The chemical problem at this site is one of mixed character: on a surface with greasy, polar and charged side chains, a binder has to bury nonpolar groups without stranding polar ones. The target is the ArnR1-like winged helix-turn-helix domain-containing protein from a Candidatus Bathyarchaeota archaeon, and the binder is a nanobody. Nothing here is measured; all structures and binding effects are computed.

Target: MRCFEENAGRVKTLRKHKRCCLKIMADILSVLTTRKNVRKTHIMYGANLSYTLLNRYLDEALNANLIRQNHDGYYKITSKGISFLNTYDSYIKKKEQVKEKIMEMNNKKSELQHLLSPQDI

Starting nanobody: DVQLVESGGGLVQPGGSLRLSCAASGRPIRLYIHGWFRQAPGKAREFVVAINLFGDTEDAVSLEGRFTISRDNAKNTVYLQINSLRPEDTAVYYCASAQYTEGQKLKDLSFYSYWGQGTLVTVSS

Folding the sequences together gives this model.
Amino acid sequence: MRCFEENAGRVKTLRKHKRCCLKIMADILSVLTTRKNVRKTHIMYGANLSYTLLNRYLDEALNANLIRQNHDGYYKITSKGISFLNTYDSYIKKKEQVKEKIMEMNNKKSELQHLLSPQDI
Amino acid sequence: DVQLVESGGGLVQPGGSLRLSCAASGRPIRLYIHGWFRQAPGKAREFVVAINLFGDTEDAVSLEGRFTISRDNAKNTVYLQINSLRPEDTAVYYCASAQYTEGQKLKDLSFYSYWGQGTLVTVSS
């Protein structure tokens, strides 16, 4: 089952604060990078997930070989899981850079609108 | 790619303390292992101390716990605290980093992919 980001091109007025599935996966994998001997409950609380949603994402992560489960029932991040997190961090950095560029563009637009004002010389 | 720049080296007296910094750029360090190595004149580069992504540390037993590694993921910086400095600690100190892989040996130079240019620590008597 593929992780699928919400449509960023269509905005419903009352929908915000929902994490996209890439962020949820990154939060799960991040728990596995901060301590050893991780159990399902550690992930549930560390990634702030309901039991049902946690099980779905754990299944996705196992099937994608982002994580594996040892004989003791502990979860461990794989090399592929580390690559996912590195790529996600780069994605977020790029996303923030785009936001900065949009803000710079909007500031220039506002400056042009002010310069069209017949006020102050 | 990760670029590493060490700083904080210099001339110190025996018994003193020194804190070295390793500023990383290019990528966040939170997913990496980090190590400090040193090379005295005419000697091979040797392991000093390392830290994995879980916060577990490993140090060279011959250094008697005088060397402590730490990191600050928010500043993207790795530190080496050196206490009770001795003349034999005189060396160029290198910061090194690698992506975590299962089965890594923190003491083994061959597992580290990124290296700084080094910073000289001189302990004069």

Numbering is sequential along each chain, not by an antibody scheme. Residues are the binder's unless labelled as the target's. Each variant is built on the best design so far, called the reference.

## Variant 1

p.Arg30Leu/p.Asp56Ala removes charges from CDR1 and CDR2. The starting design cannot be placed reliably, so their original partners are unknown. Owing to these replacements, the complex is predicted to weaken. Its placement stays uncertain, leaving no contacts to explain why.

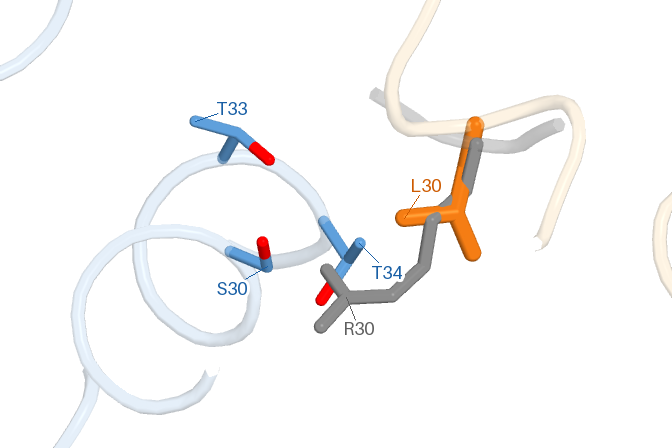
p.Arg30Leu near target Ser30, Thr33 and Thr34, with the old binder overlaid on the new pose (old side chain gray, new orange, target blue). Here and below, any dashes link polar atoms that lie close in one sampled model; the text goes by what most predictions agree on, which may be fewer bonds.

## Variant 2

p.Pro28Ser/p.Thr101Ser changes CDR1 and CDR3 residues whose partners are likewise unknown. The binder bearing both outperforms the reference in the model and takes its place. A defined pose emerges, with Ser28 brushing target Asn86 and Asp89, and Ser101 grazing target Ser79. Replacing proline frees a backbone NH and may let CDR1 settle, though either serine could be responsible.

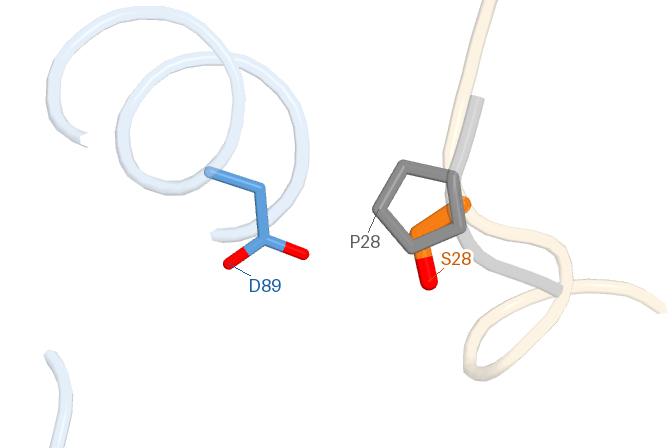
p.Pro28Ser beside target Asp89.

## Variant 3

p.Gln99Arg/p.Gly103Asp/p.Phe111Tyr alters CDR3. Gln99 rests against target Ile82 and hydrogen-bonds to target Ser83 and Asn86; the other two have no lasting contacts. Predicted binding worsens, and the pose becomes uncertain. Losing glutamine's hydrogen bonds might contribute, but the three effects cannot be separated.

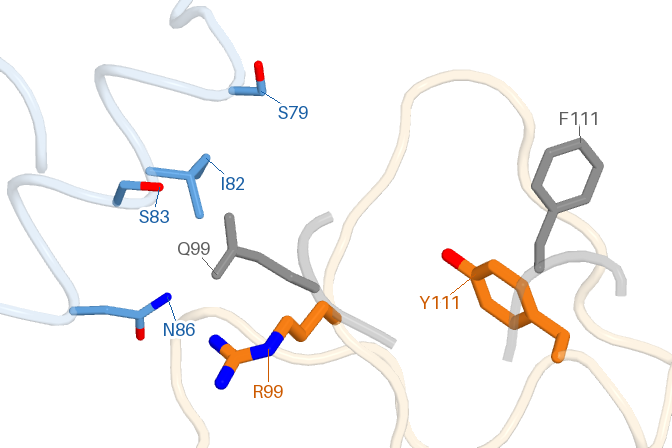
p.Gln99Arg/p.Phe111Tyr with target Ser79, Ile82, Ser83 and Asn86.

## Variant 4

p.Phe54Ala/p.Gln99Arg pairs the same arginine with a truncation in CDR2, where Phe54 lies against target Thr33, Arg35 and Lys36. If tested, this variant is expected to come out far behind the reference. No reliable pose remains. A methyl group probably cannot cover the surface that the ring does.

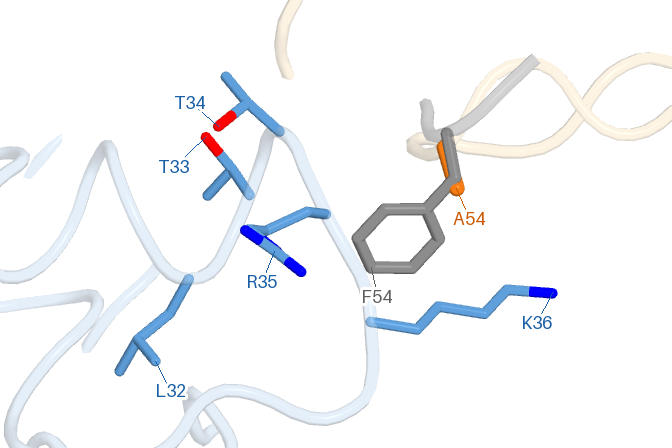
p.Phe54Ala overlaid on the earlier pose, by target residues Leu32 to Lys36.

## Variant 5

p.Arg27Gln/p.Phe54Lys/p.Tyr100Pro touches all three CDRs. Besides the Phe54 ring, it replaces Arg27, which skims target Asn86, Thr87 and Ser90, and Tyr100, which leans on target Ile82. The combination produces much looser modelled binding than the reference, with no dependable placement. Lysine would bring positive charge to target Arg35 and Lys36, and proline may distort CDR3.

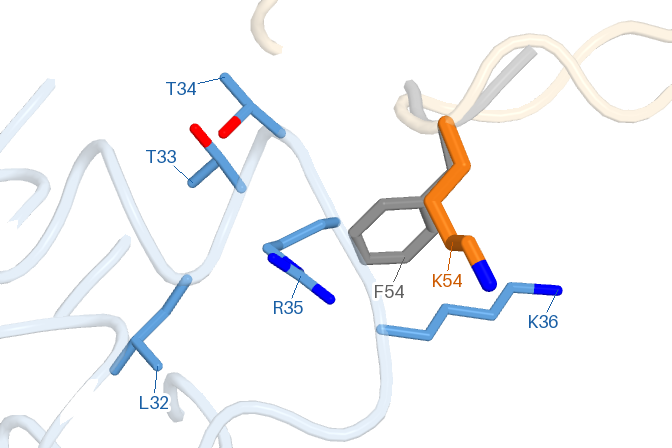
p.Phe54Lys overlaid on the earlier pose, by target residues Leu32 to Lys36.

## Variant 6

p.Leu53Phe/p.Asp56Gly changes CDR2, where Leu53 contacts target Thr33 and Asp56 forms a salt bridge with target Lys36. This variant's affinity is estimated to be far lower than the reference's. Its pose is unresolved. Glycine cannot pair with lysine, and phenylalanine may fit poorly in leucine's place.

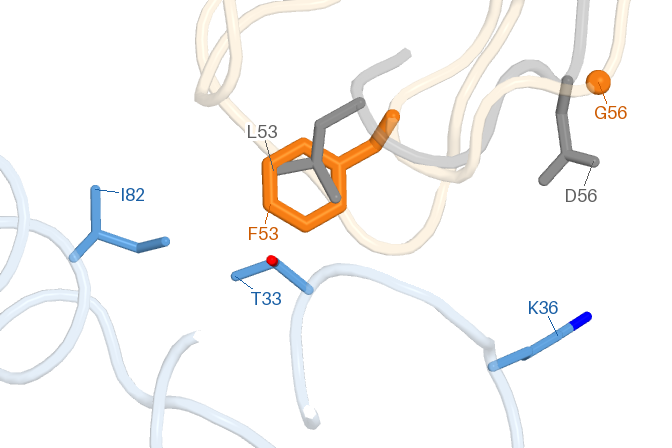
p.Leu53Phe/p.Asp56Gly with target Thr33, Lys36 and Ile82.

## Variant 7

p.Leu31Pro/p.Asp56Asn/p.Ser101Ile replaces Leu31, which nestles among target Thr33, Ile82, Leu85 and Asn86. It also neutralizes Asp56, the partner of target Lys36, and enlarges the lightly engaged Ser101. With these replacements, the predicted complex weakens greatly and loses its defined arrangement. Proline likely fills leucine's largely nonpolar niche badly, and asparagine cannot form a salt bridge.

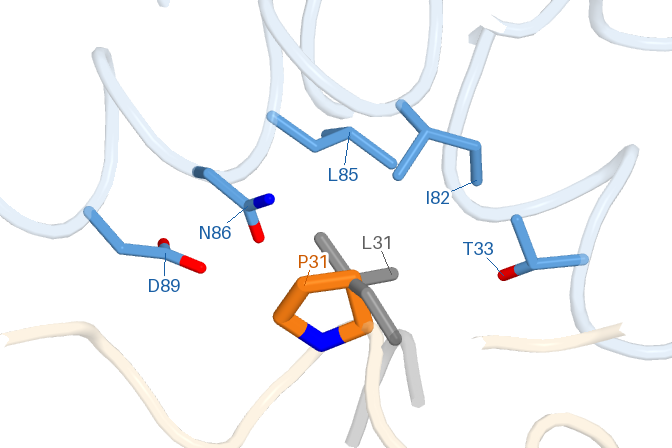
p.Leu31Pro among target Thr33, Ile82, Leu85, Asn86 and Asp89.

## Variant 8

p.Leu53Asp/p.Phe54Leu changes both CDR2 residues that cover target Thr33. In the model, this binder badly underperforms the reference and cannot be positioned with confidence. Partly burying aspartate would be costly, and leucine lacks the flat face that phenylalanine offers target Arg35 and Lys36.

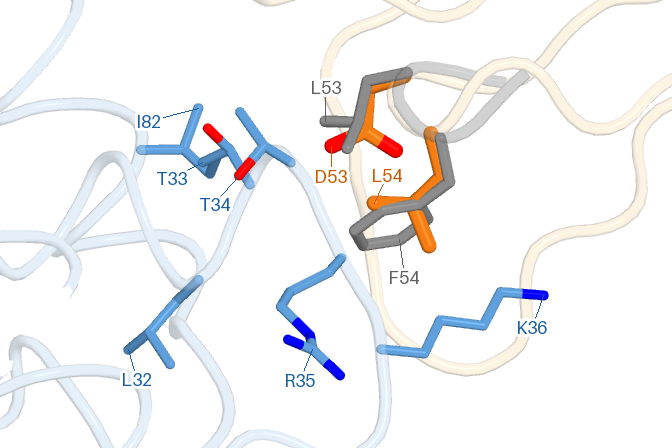
p.Leu53Asp/p.Phe54Leu overlaid on the earlier pose, by target Leu32 to Lys36 and Ile82.

## Variant 9

p.Leu31Ala/p.Asp56Tyr/p.Tyr100Asn shrinks two residues touching target Ile82 and removes the acid paired with target Lys36. Computed binding worsens sharply, and no clear pose survives. Lost nonpolar contact and lost charge pairing are both plausible causes.

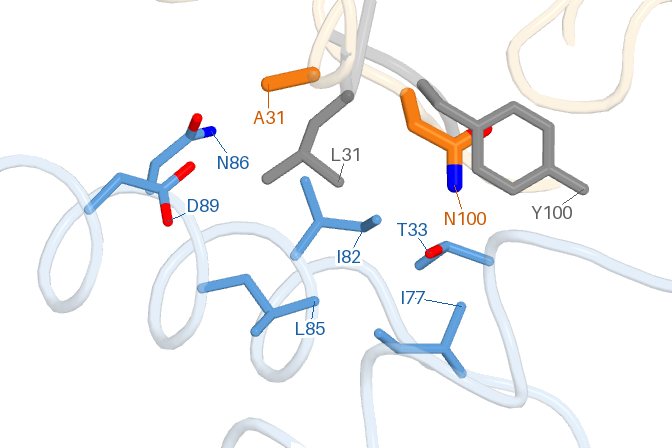
p.Leu31Ala/p.Tyr100Asn overlaid on the earlier pose, near target Thr33, Ile82, Leu85 and Asn86.

## Variant 10

p.Arg30Glu/p.Phe54Gly/p.Glu102Pro removes the Phe54 ring and replaces two salt-bridging residues: Arg30 pairs with target Asp89, and Glu102 with target Arg68 and Lys76. The prediction is that this variant would test behind the reference. Its placement is doubtful. Glu30 could repel target Asp89, although the contacts do not explain why so much disruption costs less than in the preceding variant.

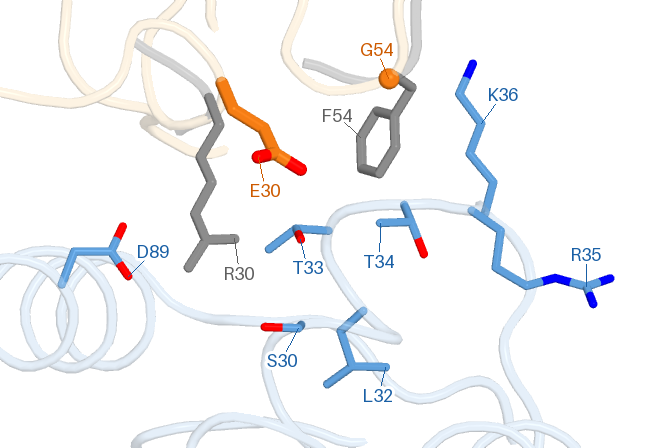
p.Arg30Glu/p.Phe54Gly overlaid on the earlier pose, near target Thr33, Arg35, Lys36 and Asp89.

## Variant 11

p.Ile33Pro/p.Gln99Arg/p.Gly103Asp replaces Gln99, with its hydrogen bonds to target Ser83 and Asn86, along with Ile33 (CDR1) and Gly103, which make no sustained contact. Together they produce much tighter predicted binding, and this becomes the reference.

Asp103 now forms a salt bridge with target Lys36, while Pro33 and Arg99 have no steady partners. Ser28 hydrogen-bonds to target Asp89 and fits against it, and gains a backbone hydrogen bond with target Asn86. Meanwhile Tyr100 leaves target Ile82, and Glu102 releases target Arg68.

Variant 3 shares two of these replacements, so the difference lies in adding Pro33, keeping Phe111, or both. Proline may stiffen the end of CDR1 in a useful shape, but that is an inference.

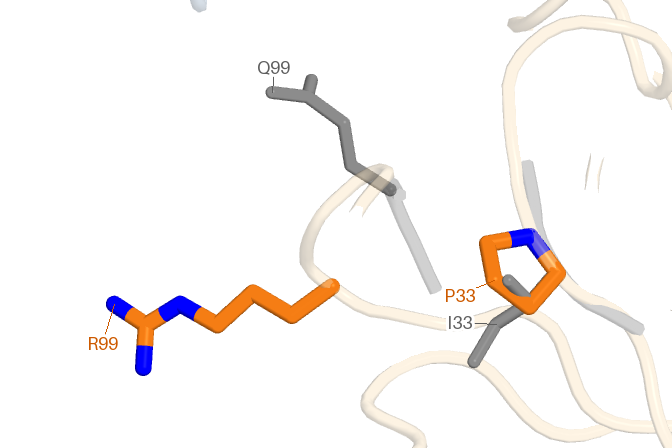
p.Ile33Pro/p.Gln99Arg with the old binder overlaid on the new pose, and no target residue near enough to draw.

## Variant 12

p.Arg30Ser/p.Leu53Ile shortens Arg30, which now hydrogen-bonds to target Ser30 as well as pairing with target Asp89, and reshapes Leu53 against target Thr33. Estimated affinity falls far below the new reference's, and the pose is indeterminate. Serine lacks arginine's reach and charge, while isoleucine's branching may also fit poorly.

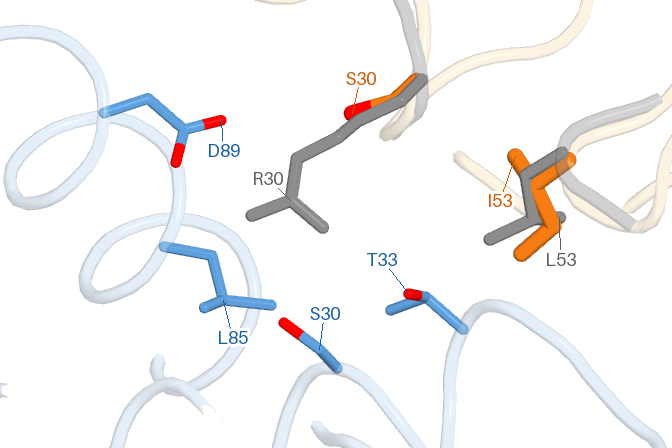
p.Arg30Ser/p.Leu53Ile overlaid on the earlier pose, near target Ser30, Thr33, Leu85 and Asp89.

## Variant 13

p.Arg30Glu/p.Phe54Gly/p.Lys105Arg reverses the charge facing target Asp89 and strips the ring that now spans target Thr33 to Lys36. Lys105, in CDR3, has no regular partner. Owing to this set, the modelled complex weakens severely and has no settled geometry. The first two replacements recur from variant 10 and are the likelier causes.

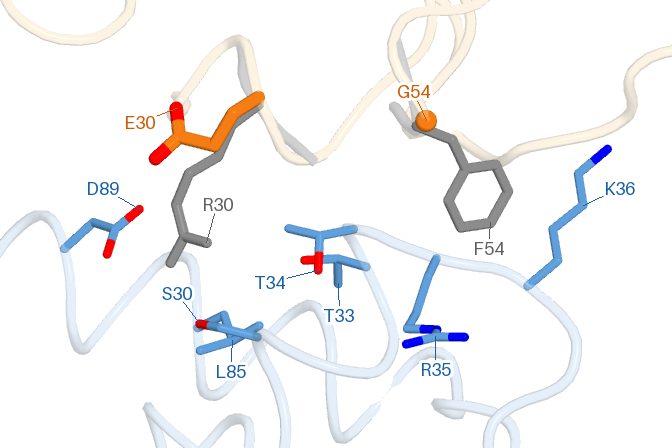
p.Arg30Glu/p.Phe54Gly overlaid on the earlier pose, near target Ser30, Thr33 to Lys36 and Asp89.

## Variant 14

p.Tyr32Arg/p.Phe54Asp/p.Asp56Ala replaces the Phe54 ring and Tyr32, which lies on target Ile82 and hydrogen-bonds to target Asn86. Asp56 now only grazes target Lys36. This binder is predicted to underperform the reference by a wide margin, with no trustworthy pose. Aspartate might seem suited to the basic target loop, but two charged side chains probably cannot replace two aromatic surfaces.

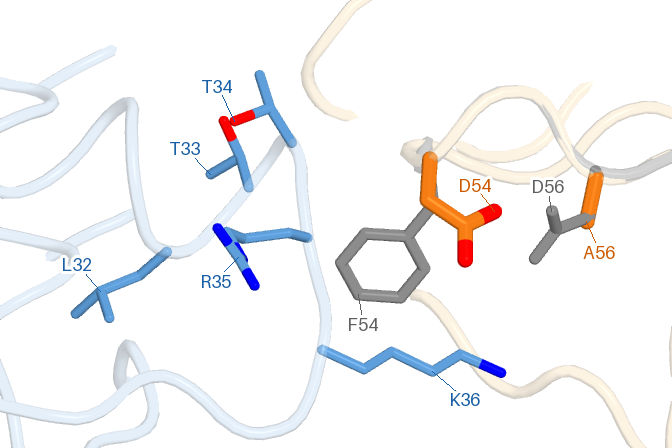
p.Phe54Asp/p.Asp56Ala overlaid on the earlier pose, by target residues Leu32 to Lys36.

## Variant 15

p.Leu31Phe/p.Phe54Trp/p.Ser101Pro enlarges both residues flanking target Thr33 at positions 31 and 54, and changes Ser101, which now sits against target Ile82. Predicted binding worsens greatly, and the placement is unclear. Larger rings may overfill these spaces, though proline's backbone constraint could also be responsible.

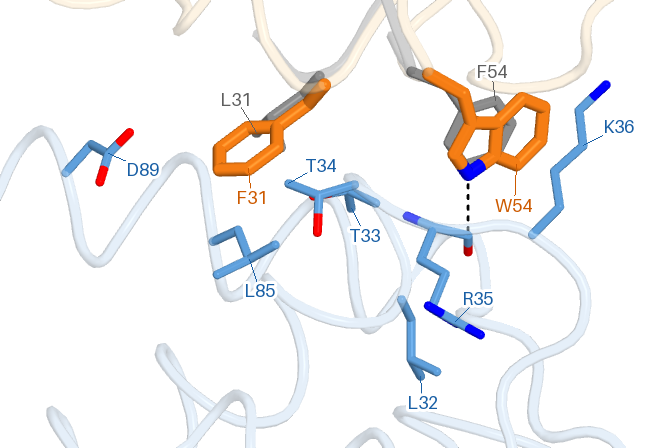
p.Leu31Phe/p.Phe54Trp with target Leu32 to Lys36, Leu85 and Asp89.

## Variant 16

p.Ser28Ala/p.Leu31Ile/p.Leu53Thr removes a hydroxyl beside target Asp89 and changes both leucines touching target Thr33. If tested, it should trail the reference by far, according to the model. No firm pose is found. Alanine cannot make a side-chain hydrogen bond, and residues branched near the backbone may not reproduce leucine's fit.

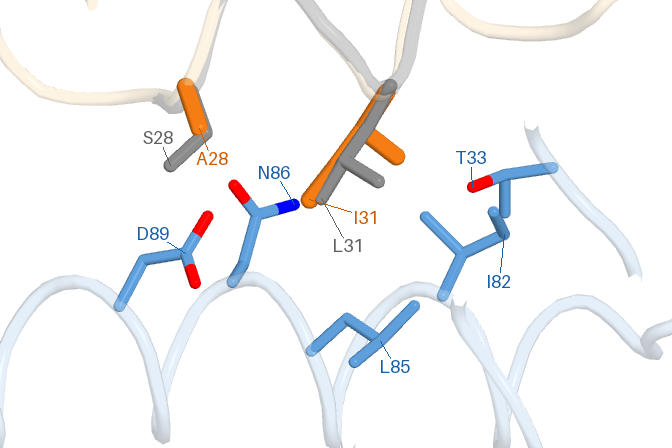
p.Ser28Ala/p.Leu31Ile overlaid on the earlier pose, near target Thr33, Ile82, Leu85, Asn86 and Asp89.

## Variant 17

p.Leu31Val/p.Ser101Lys changes two neighbors of target Ile82. Compared with the reference, the pair produces much looser computed binding and an ill-defined pose. Valine may fall short of target Leu85, while lysine brings bulk and charge to a nonpolar contact.

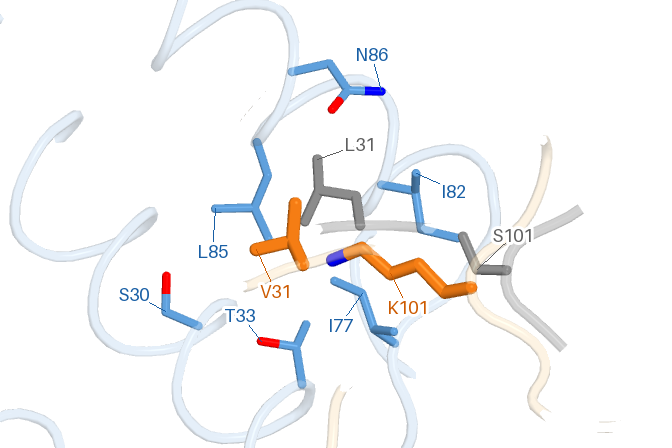
p.Leu31Val/p.Ser101Lys near target Thr33, Ile77, Ile82, Leu85 and Asn86.

## Variant 18

p.Ser28Asn/p.Leu31Ile makes conservative changes to two residues touching target Asn86. Affinity is estimated to be far lower than the reference's, again without a reliable pose. Asparagine may be too long to mimic serine beside target Asp89. Isoleucine also appears in variant 16, suggesting that shape matters at position 31, though it is never tried alone.

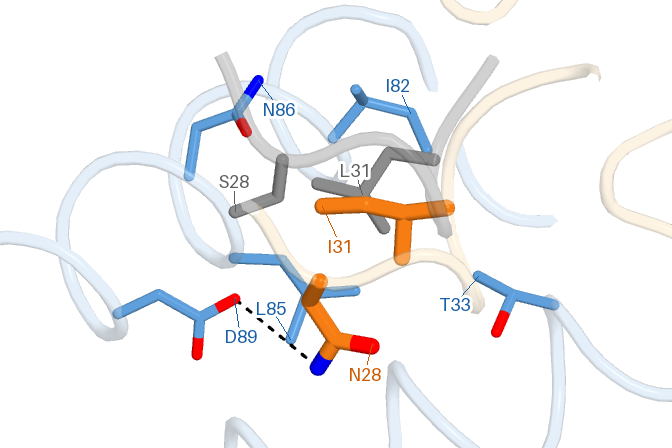
p.Ser28Asn/p.Leu31Ile with target Thr33, Ile82, Leu85, Asn86 and Asp89.

## What this target wants

The best design is variant 11, carrying p.Pro28Ser/p.Ile33Pro/p.Gln99Arg/p.Thr101Ser/p.Gly103Asp. It has a confidently modelled interface and is predicted to bind far better than the start.

Final nanobody: DVQLVESGGGLVQPGGSLRLSCAASGRSIRLYPHGWFRQAPGKAREFVVAINLFGDTEDAVSLEGRFTISRDNAKNTVYLQINSLRPEDTAVYYCASARYSEDQKLKDLSFYSYWGQGTLVTVSS

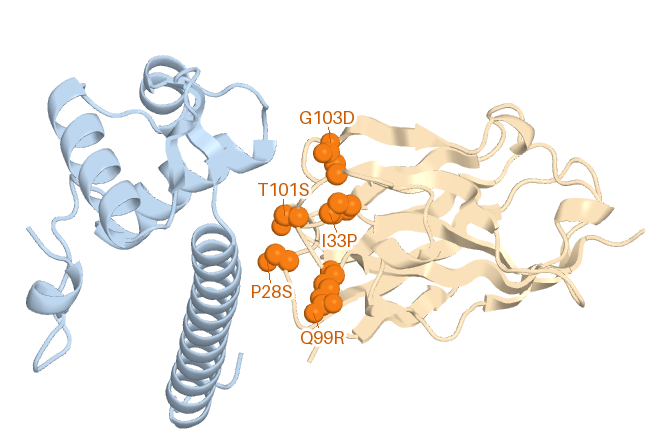
The final complex, with the target pale blue, the binder pale orange and side chains changed from the start as orange spheres.

The predictions favor a close-fitting nonpolar center: Leu31 among target Thr33, Ile82, Leu85 and Asn86, Leu53 on target Thr33, and the Phe54 ring across target Thr33 to Lys36. Tyr32 and the small Ser101 cover target Ile82, with the tyrosine also hydrogen-bonding to target Asn86.

Around that center, they favor matched polar partners: a small hydroxyl at 28 and a long cation at 30 for target Asp89, and an acid at 103 for target Lys36. Pro33 and Arg99 are worth keeping, although any contribution appears indirect.

They disfavor removing the positive charge at 30 and resizing, rebranching or charging the nonpolar side chains at 31, 53 and 54. Every variant combines replacements, so these preferences are inferred from patterns rather than established one residue at a time.